# Side-chain replacements in a nanobody against Vibrio TusB

The starting design was a 115-residue nanobody (VHH) modelled against the protein TusB from Vibrio.

Target sequence: MLHIVQTAQALSEVSDAYQEGDQVLLVEDSVYVSHAQHPMFTILKPMDVSVLKEDALARGIFNRVSPSLCVVDFAGFVELTATHPTSLTWN

Starting nanobody: QVQLVESGGGLVQAGGSLRLSCAASGFSISTYYMYWYRQAPGKEREWVAAINPDGDLAEYADSVKGRFTISRDNAKNTVYLQMNSLKPEDTAVYYCYVHAGRPYWGQGTQVTVSA

This is the structural model for those sequences.
Amino acid sequence: MLHIVQTAQALSEVSDAYQEGDQVLLVEDSVYVSHAQHPMFTILKPMDVSVLKEDALARGIFNRVSPSLCVVDFAGFVELTATHPTSLTWN
Amino acid sequence: QVQLVESGGGLVQAGGSLRLSCAASGFSISTYYMYWYRQAPGKEREWVAAINPDGDLAEYADSVKGRFTISRDNAKNTVYLQMNSLKPEDTAVYYCYVHAGRPYWGQGTQVTVSA
């Protein structure tokens, strides 16, 4: 399952729902969590997490996304939605 | 076409050093996070190191931290992995990786560390 996460506040619920084989994509304001100093950064650790490049660029944090996370662009976002049978958007 | 080509692997004694190169073509690495992975025989591919576009933020797997250094030269469109204090458990095929619309992997370069 693909979890598309729009806010940091949703991550606790996403973590509870997350299962092996799922992927998480941070979009919109949730991309701030990708900074290693963010208070919620450690919640990402057990999950397969990617960050949308365009949203990180728009917020001026692209160069500060933790290299421990995968960064994908809009084309990669489309590919993730095409390869997963289901997706959920969280806000 | 996006293409990644690794080089610089070989046979080295424990305690020795190697420098791997990953030459990219078909895109500019300057706006991409770049990654090194490795795969030992009979094991799953594992992440080793990654570096941000500017080259000033890098992260490492715990098993290599302090011994390996990732770097990049955006003008040469190339990523490097300096491997120092090599151990037999570092023996693996080393892969360069980028996500540029989809995953792209290099062919890999063999590193063999003898006791």
């Amino acid at each position: 399952m693909l979890h598309i996460v729009q806010t940091a506040q949703a991550l606790s619920e996403v973590s509870d729902a997350y299962q092996e084989g799922d992927q998480v994509l941070l979009v919109e304001d949730s991309v701030y969590v990708s900074h290693a100093q963010h208070p919620m950064f450690t919640i990402l650790k057990p999950m397969d997490v990617s960050v949308l490049k365009e949203d990180a660029l728009a917020r001026g944090i692209f160069n500060r996304v933790s290299p421990s996370l995968c960064v994908v662009d809009f084309a990669g976002f489309v590919e993730l939605t095409a390869t997963h049978p289901t997706s959920l958007t969280w806000n | 076409q996006v293409q990644l080509v690794e080089s610089g692997g070989g046979l080295v004694q424990a305690g020795g050093s190697l420098r791997l190169s990953c030459a990219a073509s078909g895109f500019s690495i300057s706006t991409y996070y770049m990654y090194w992975y490795r795969q030992a025989p009979g094991k799953e591919r594992e992440w080793v190191a990654a570096i941000n576009p500017d080259g000033d933020l890098a992260e490492y797997a715990d098993s290599v931290k302090g011994r390996f250094t990732i770097s990049r030269d955006n003008a040469k469109n190339t990523v490097y992995l300096q491997m120092n204090s090599l151990k037999p458990e570092d023996t693996a095929v080393y892969y360069c990786y980028v996500h540029a619309g989809r995953p792209y992997w290099g062919q890999g370069t063999q590193v063999t560390v003898s006791a």

Residues are numbered sequentially along each chain, without an antibody numbering scheme. All structures and binding outcomes here came from computational prediction, and none was measured in an experiment.

The nanobody sat along target residues F62 to D73, which run from a helix through a loop into a short strand. In CDR1, Y33 and Y35 hydrogen bonded to the backbone of this stretch, while T31 reached target K53. CDR2 covered target F62, N63, R64 and P67. In CDR3, H99 rested on target V72, and the G101 backbone bonded to target D73.

Each trial made replacements in the parent sequence, meaning the best design up to that point, and was compared with it.

## Trial 1: Y35W

Y35W, in CDR1, underperformed the parent sequence in silico by a wide margin. The tyrosine had hydrogen bonded to the backbone of target L69 and V71, whereas the variant could not be placed reliably on the target. Tryptophan is bulkier and has no hydroxyl, so it probably could not reproduce that geometry.

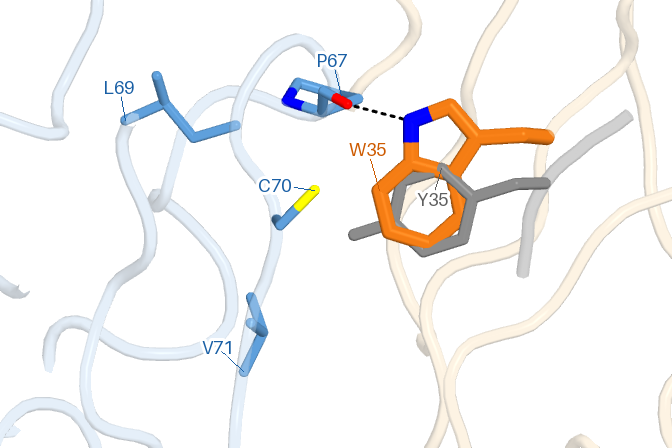
Y35W is shown beside target P67, L69, C70 and V71, with the old side chain gray, the new one orange and target residues blue. Each close-up shows one of several predicted models, with close polar atoms joined by dashes; the discussion ignores those that don't recur across predictions.

## Trial 2: T31S

With T31S in CDR1, the design outperformed its parent in silico. Residue 31 bonded to target K53 through its backbone both before and after, so removing threonine's methyl group preserved the interaction. The contacts did not explain the gain. S31 was carried forward.

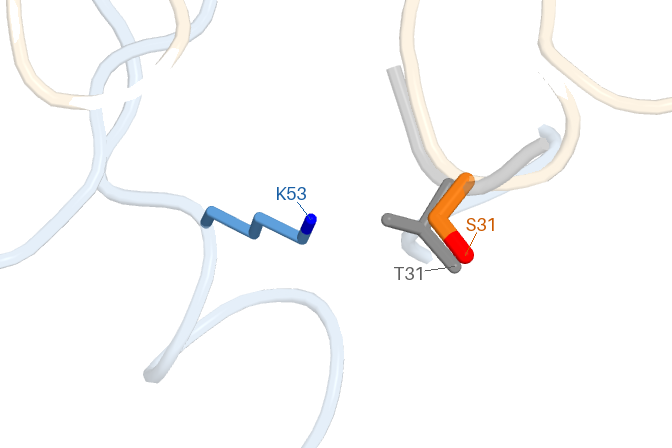
T31S is shown next to target K53.

## Trial 3: Y33E and G101F

Combining Y33E in CDR1 with G101F in CDR3 gave a variant that underperformed severely in silico. Y33 had lain against target F62, V65, P67 and V71 and bonded to the backbone of F62 and V65, while the G101 backbone had bonded to target D73. No dependable binding mode emerged. A charge on a nonpolar patch or a large ring in place of glycine could each have been responsible.

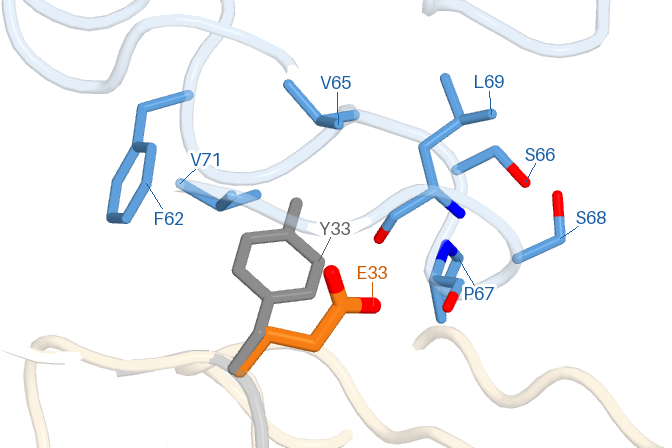
Y33E, laid onto the parent's pose, is shown with target F62, V65, P67 and V71.

## Trial 4: D56L and E59Y

The CDR2 pair D56L and E59Y heavily underperformed the parent in silico. In the parent, D56 formed a salt bridge with target R64, and E59 leaned on target P67 and S68. The variant's position was uncertain. Leucine cannot make a salt bridge, but both replacements removed an acid, and their effects could not be separated.

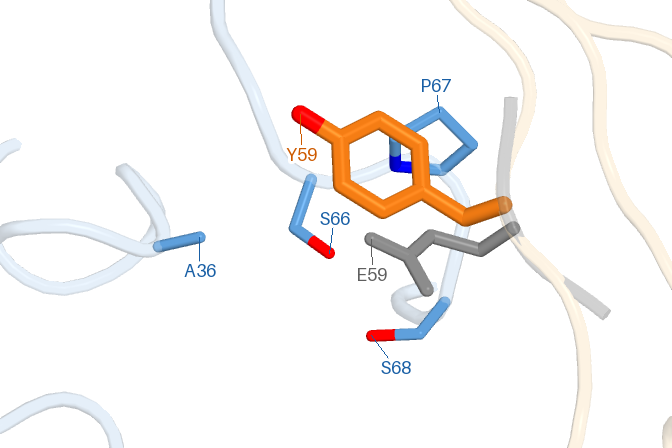
E59Y is shown near target S66, P67 and S68.

## Trial 5: Y32L and A50F

Y32L in CDR1, made together with A50F in CDR2, underperformed greatly in silico. Y32 had only grazed target K53, while the small A50 had sat directly against target P67. The prediction settled on no clear arrangement. Phenylalanine may have crowded the proline, although a cost from Y32L could not be excluded.

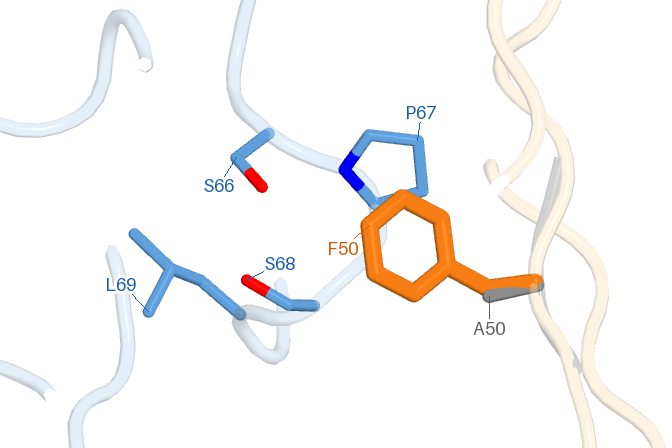
A50F, laid onto the parent's pose, is shown with target S66, P67, S68 and L69.

## Trial 6: Y33N

On its own, Y33N underperformed the parent sequence by a large margin in silico, and the complex lost its defined shape. Asparagine can form hydrogen bonds, but it is much shorter than tyrosine. It probably could neither reach the same target backbone atoms nor cover target F62, V65, P67 and V71.

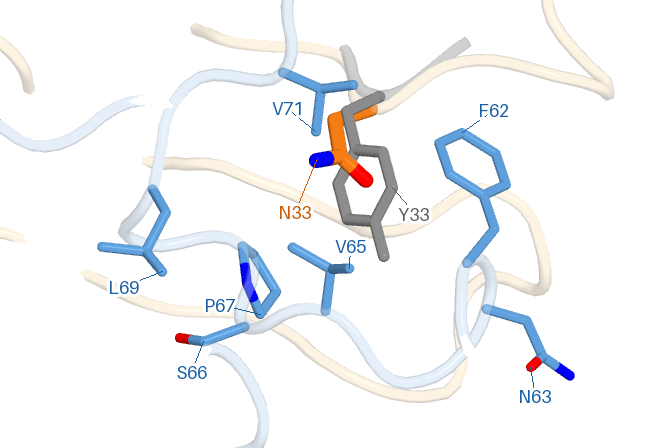
Y33N is shown among target F62, V65, P67 and V71.

## Trial 7: Y33W

Placing tryptophan at the same CDR1 position, Y33W, produced a design that sharply underperformed in silico. Tyrosine's snug contact with the target gave way to an unreliable placement. An aromatic ring was evidently not enough, perhaps because the indole is wider and cannot bond to the backbone of target F62 and V65 as a hydroxyl does.

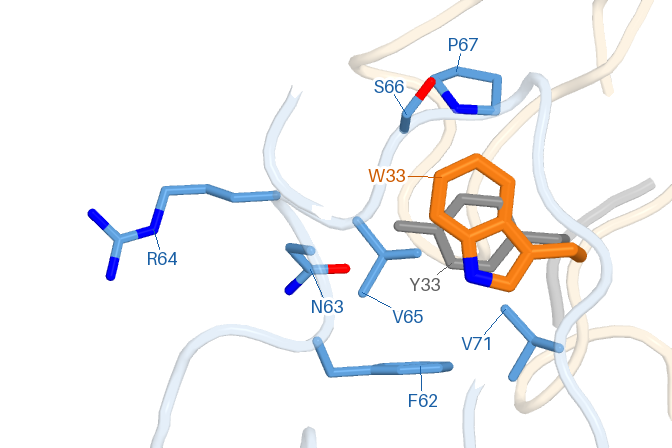
Y33W is shown against target F62, V65, P67 and V71.

## Trial 8: E59R and G101P

In silico, E59R in CDR2 with G101P in CDR3 underperformed the parent by far. E59 had touched target P67 and S68, and G101 had bonded to target D73, but the variant yielded no trustworthy contacts. Arginine reverses the charge, while proline stiffens a loop and lacks a backbone NH to offer an aspartate. Either could have disrupted the fit.

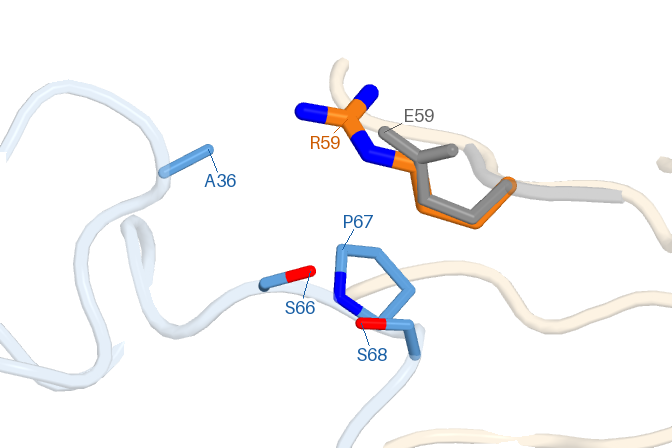
E59R, laid onto the parent's pose, is shown near target S66, P67 and S68.

## Trial 9: Y33L

The single replacement Y33L underperformed drastically in silico and left the nanobody's position unresolved. Leucine is chemically suited to nonpolar residues such as target V65 and V71, but its side chain cannot hydrogen bond. Together with the asparagine and tryptophan results, this suggested that the site needed tyrosine's combination of ring shape and hydroxyl.

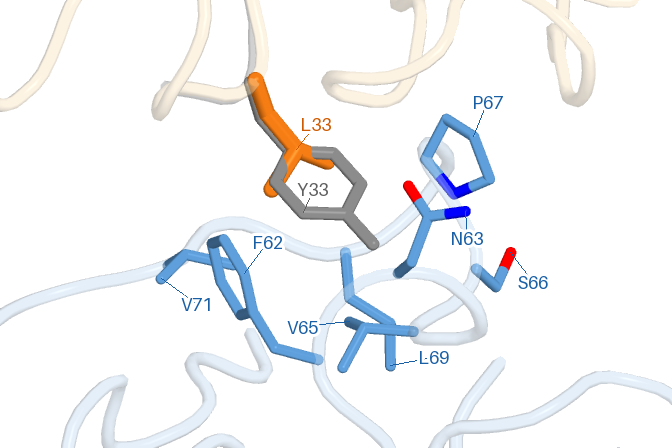
Y33L is shown beside target F62, V65, P67 and V71.

## Trial 10: L57E and G101Y

A variant carrying L57E in CDR2 and G101Y in CDR3 strongly underperformed in silico. L57 had nestled against target R64 and P67, and the G101 backbone had met target D73. Although glutamate might in principle pair with that arginine, no convincing complex formed. Lost nonpolar contact or added bulk in CDR3 might explain this.

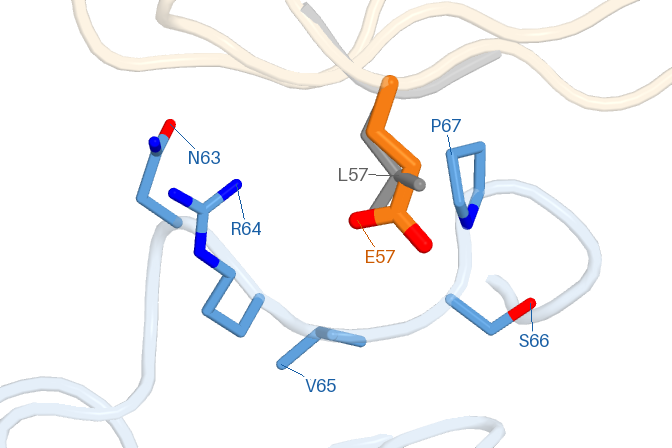
L57E, laid onto the parent's pose, is shown with target R64, V65 and P67.

## Trial 11: Y35N and P53S

Y35N in CDR1 plus P53S in CDR2 underperformed the parent sequence in silico. The shorter N35 lost tyrosine's bonds to the backbone of target L69 and V71 and merely brushed target P67. Binder residue 53 traded contact with target F62 for a hydrogen bond to target N63, while the backbone of binder D54 lost its bond to N63. The new bond apparently did not offset these losses.

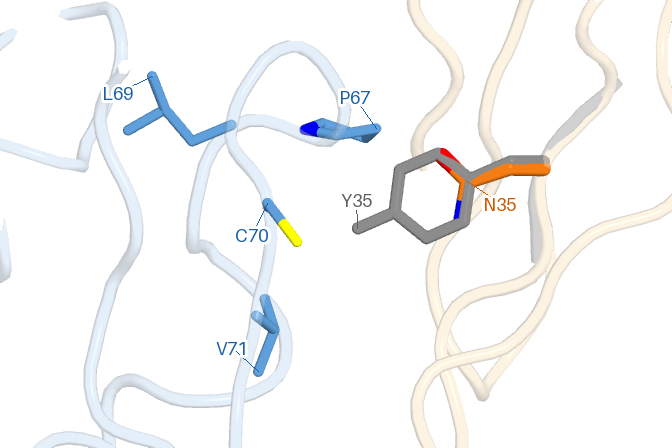
Y35N is shown with target P67, L69, C70 and V71.

## Trial 12: Y32S and A100V

Together, Y32S in CDR1 and A100V in CDR3 outperformed the parent in silico. Y32 had been in faint contact with target K53, and S32 had no persistent partner. V100, like the alanine before it, only skimmed target D73. These peripheral contacts did not account for the gain, and neither replacement could be credited alone. Both joined S31 in the parent sequence.

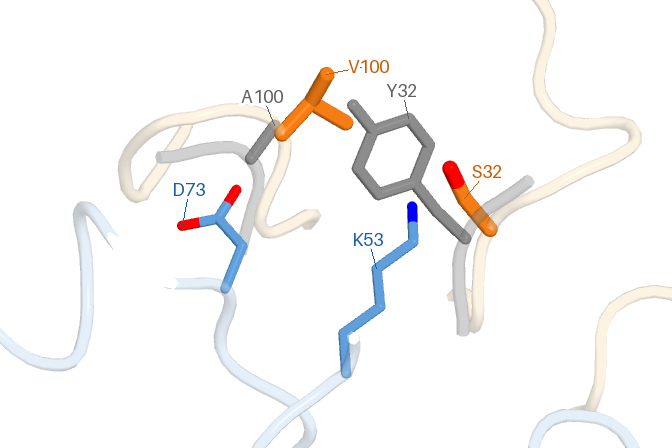
A100V and Y32S are shown with target K53 and D73.

## Trial 13: N52L

N52L, in CDR2, underperformed markedly in silico, falling far below its parent. The asparagine had hydrogen bonded to the backbone of target N63, and the variant had no well-defined placement. Leucine is similar in size but lacks the amide, which suggested that a short polar group mattered here.

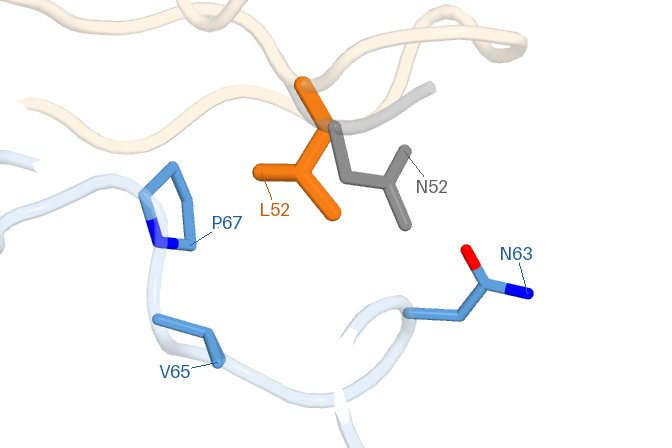
N52L is shown near target N63, V65 and P67.

## Trial 14: P103G

The CDR3 replacement P103G outperformed the parent sequence in silico. Proline had made only a glancing contact with target E79, and glycine made no lasting one. Nearby, however, binder H99 gained hydrogen bonds to target D73, including to its backbone. A more flexible loop may have let the histidine settle into place. G103 was kept.

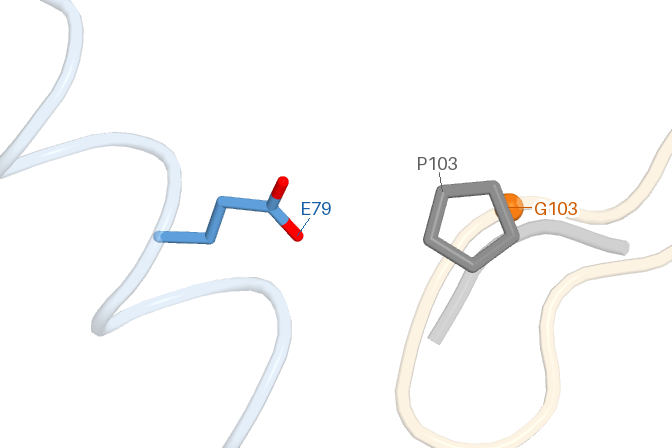
P103G is shown beside target E79.

## Trial 15: D56G and H99W

When D56G in CDR2 was paired with H99W in CDR3, the design underperformed by a wide margin in silico. Glycine gave up the salt bridge to target R64. W99 still touched target V72 and bonded to D73, and it reached target G76, but it lost histidine's close fit against D73 and the bond to that residue's backbone. Binder Y35 also lost contact with target C70. The larger ring may have shifted the fit, though the missing salt bridge could have mattered as much.

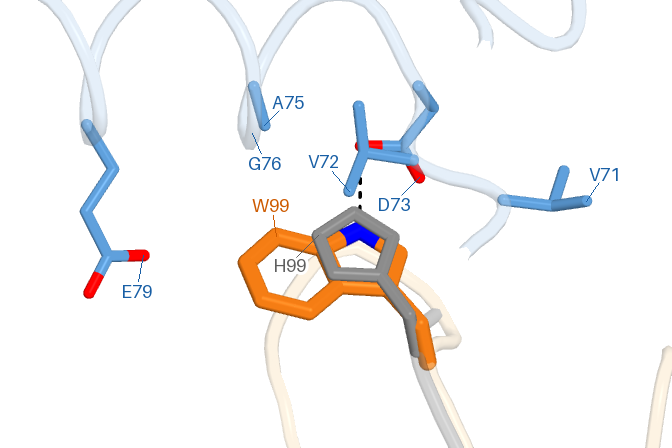
H99W is shown with target V72, D73 and G76.

## Trial 16: E59K

By itself, E59K in CDR2 underperformed severely in silico, with no credible docking arrangement. E59 had rested on target P67 and S68 without a salt bridge, so its contacts did not explain such sensitivity. Like the tyrosine and arginine tried earlier in pairs, lysine removed a negative charge, which may have been important near target R64.

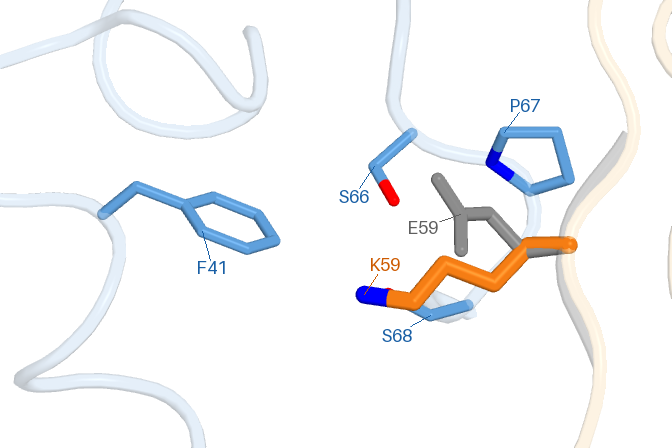
E59K, laid onto the parent's pose, is shown near target S66, P67 and S68.

## Trial 17: L57F

With L57F in CDR2, the nanobody underperformed its parent in silico. Leucine had spanned target R64 and P67, whereas phenylalanine kept P67 but exchanged R64 for S66. The branched side chain probably fitted the arginine's hydrocarbon stem better than a flat ring did.

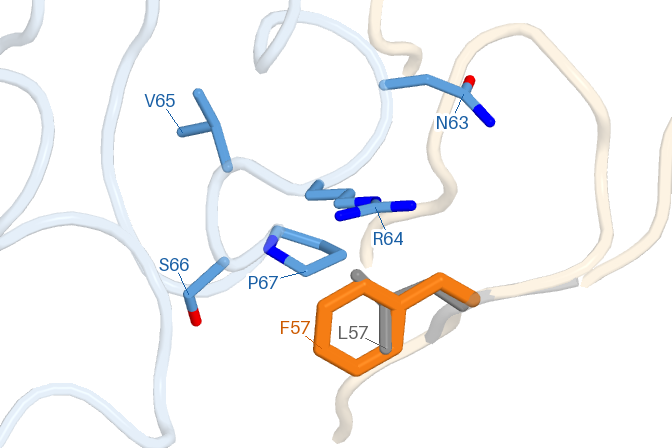
L57F is shown against target R64, S66 and P67.

## Trial 18: N52R and Y97M

N52R in CDR2 and Y97M in CDR3 together underperformed heavily in silico. N52 had bonded to the backbone of target N63, while Y97 had only lightly touched target C70. The variant could not be positioned with any certainty. A long, charged arginine may have been a poor substitute for the compact amide, though Y97M could also have contributed.

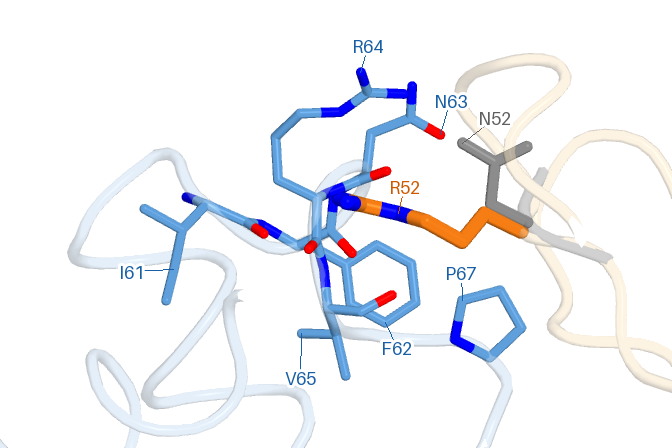
N52R, laid onto the parent's pose, is shown with target F62, N63, R64 and V65.

## Trial 19: Y33W

Y33W, now made in the parent carrying S31, S32, V100 and G103, underperformed greatly in silico. Y33 had still covered target F62, V65, P67 and V71 and bonded to the target backbone, and tryptophan again left the complex ill-defined. The changes elsewhere had not made this position more tolerant of it.

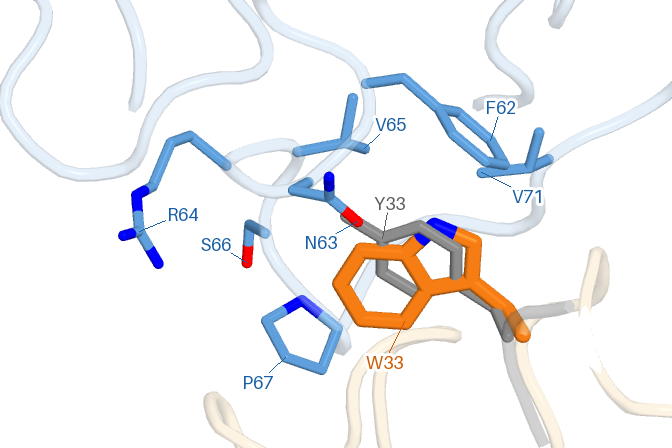
Y33W is shown among target F62, V65, P67 and V71.

## The resulting design

The best design carried T31S, Y32S, A100V and P103G. It far outperformed the starting nanobody in silico, and its interface was predicted with confidence.

Final nanobody: QVQLVESGGGLVQAGGSLRLSCAASGFSISSSYMYWYRQAPGKEREWVAAINPDGDLAEYADSVKGRFTISRDNAKNTVYLQMNSLKPEDTAVYYCYVHVGRGYWGQGTQVTVSA

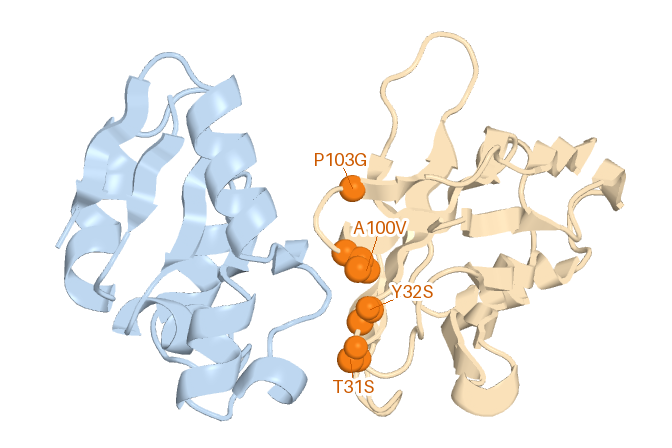
The whole final complex is shown with the target pale blue, the binder pale orange and the side chains that differ from the start as orange spheres.

## What the predictions favor against TusB

The predictions favor tyrosines at binder positions 33 and 35. Y33 covered the nonpolar patch of target F62, V65, P67 and V71, Y35 met target C70, and both bonded to the target backbone.

In CDR2, they favor a compact amide at 52 for the target N63 backbone, leucine at 57 against target R64 and P67, and glutamate at 59 beside target P67 and S68, where framework W47 also touched S68. Keeping the small A50 on target P67, P53 on target F62 and the acidic D56 opposite target R64 also looks prudent, although these were changed only in pairs. The same caveat applies to H99 and G101, which held target D73.

The gains came from the edges of the interface, with serines at 31 and 32, valine at 100 and glycine at 103. The predictions argue against replacing either central tyrosine, removing the amide at 52, putting a ring at 57 or placing a positive charge at 59.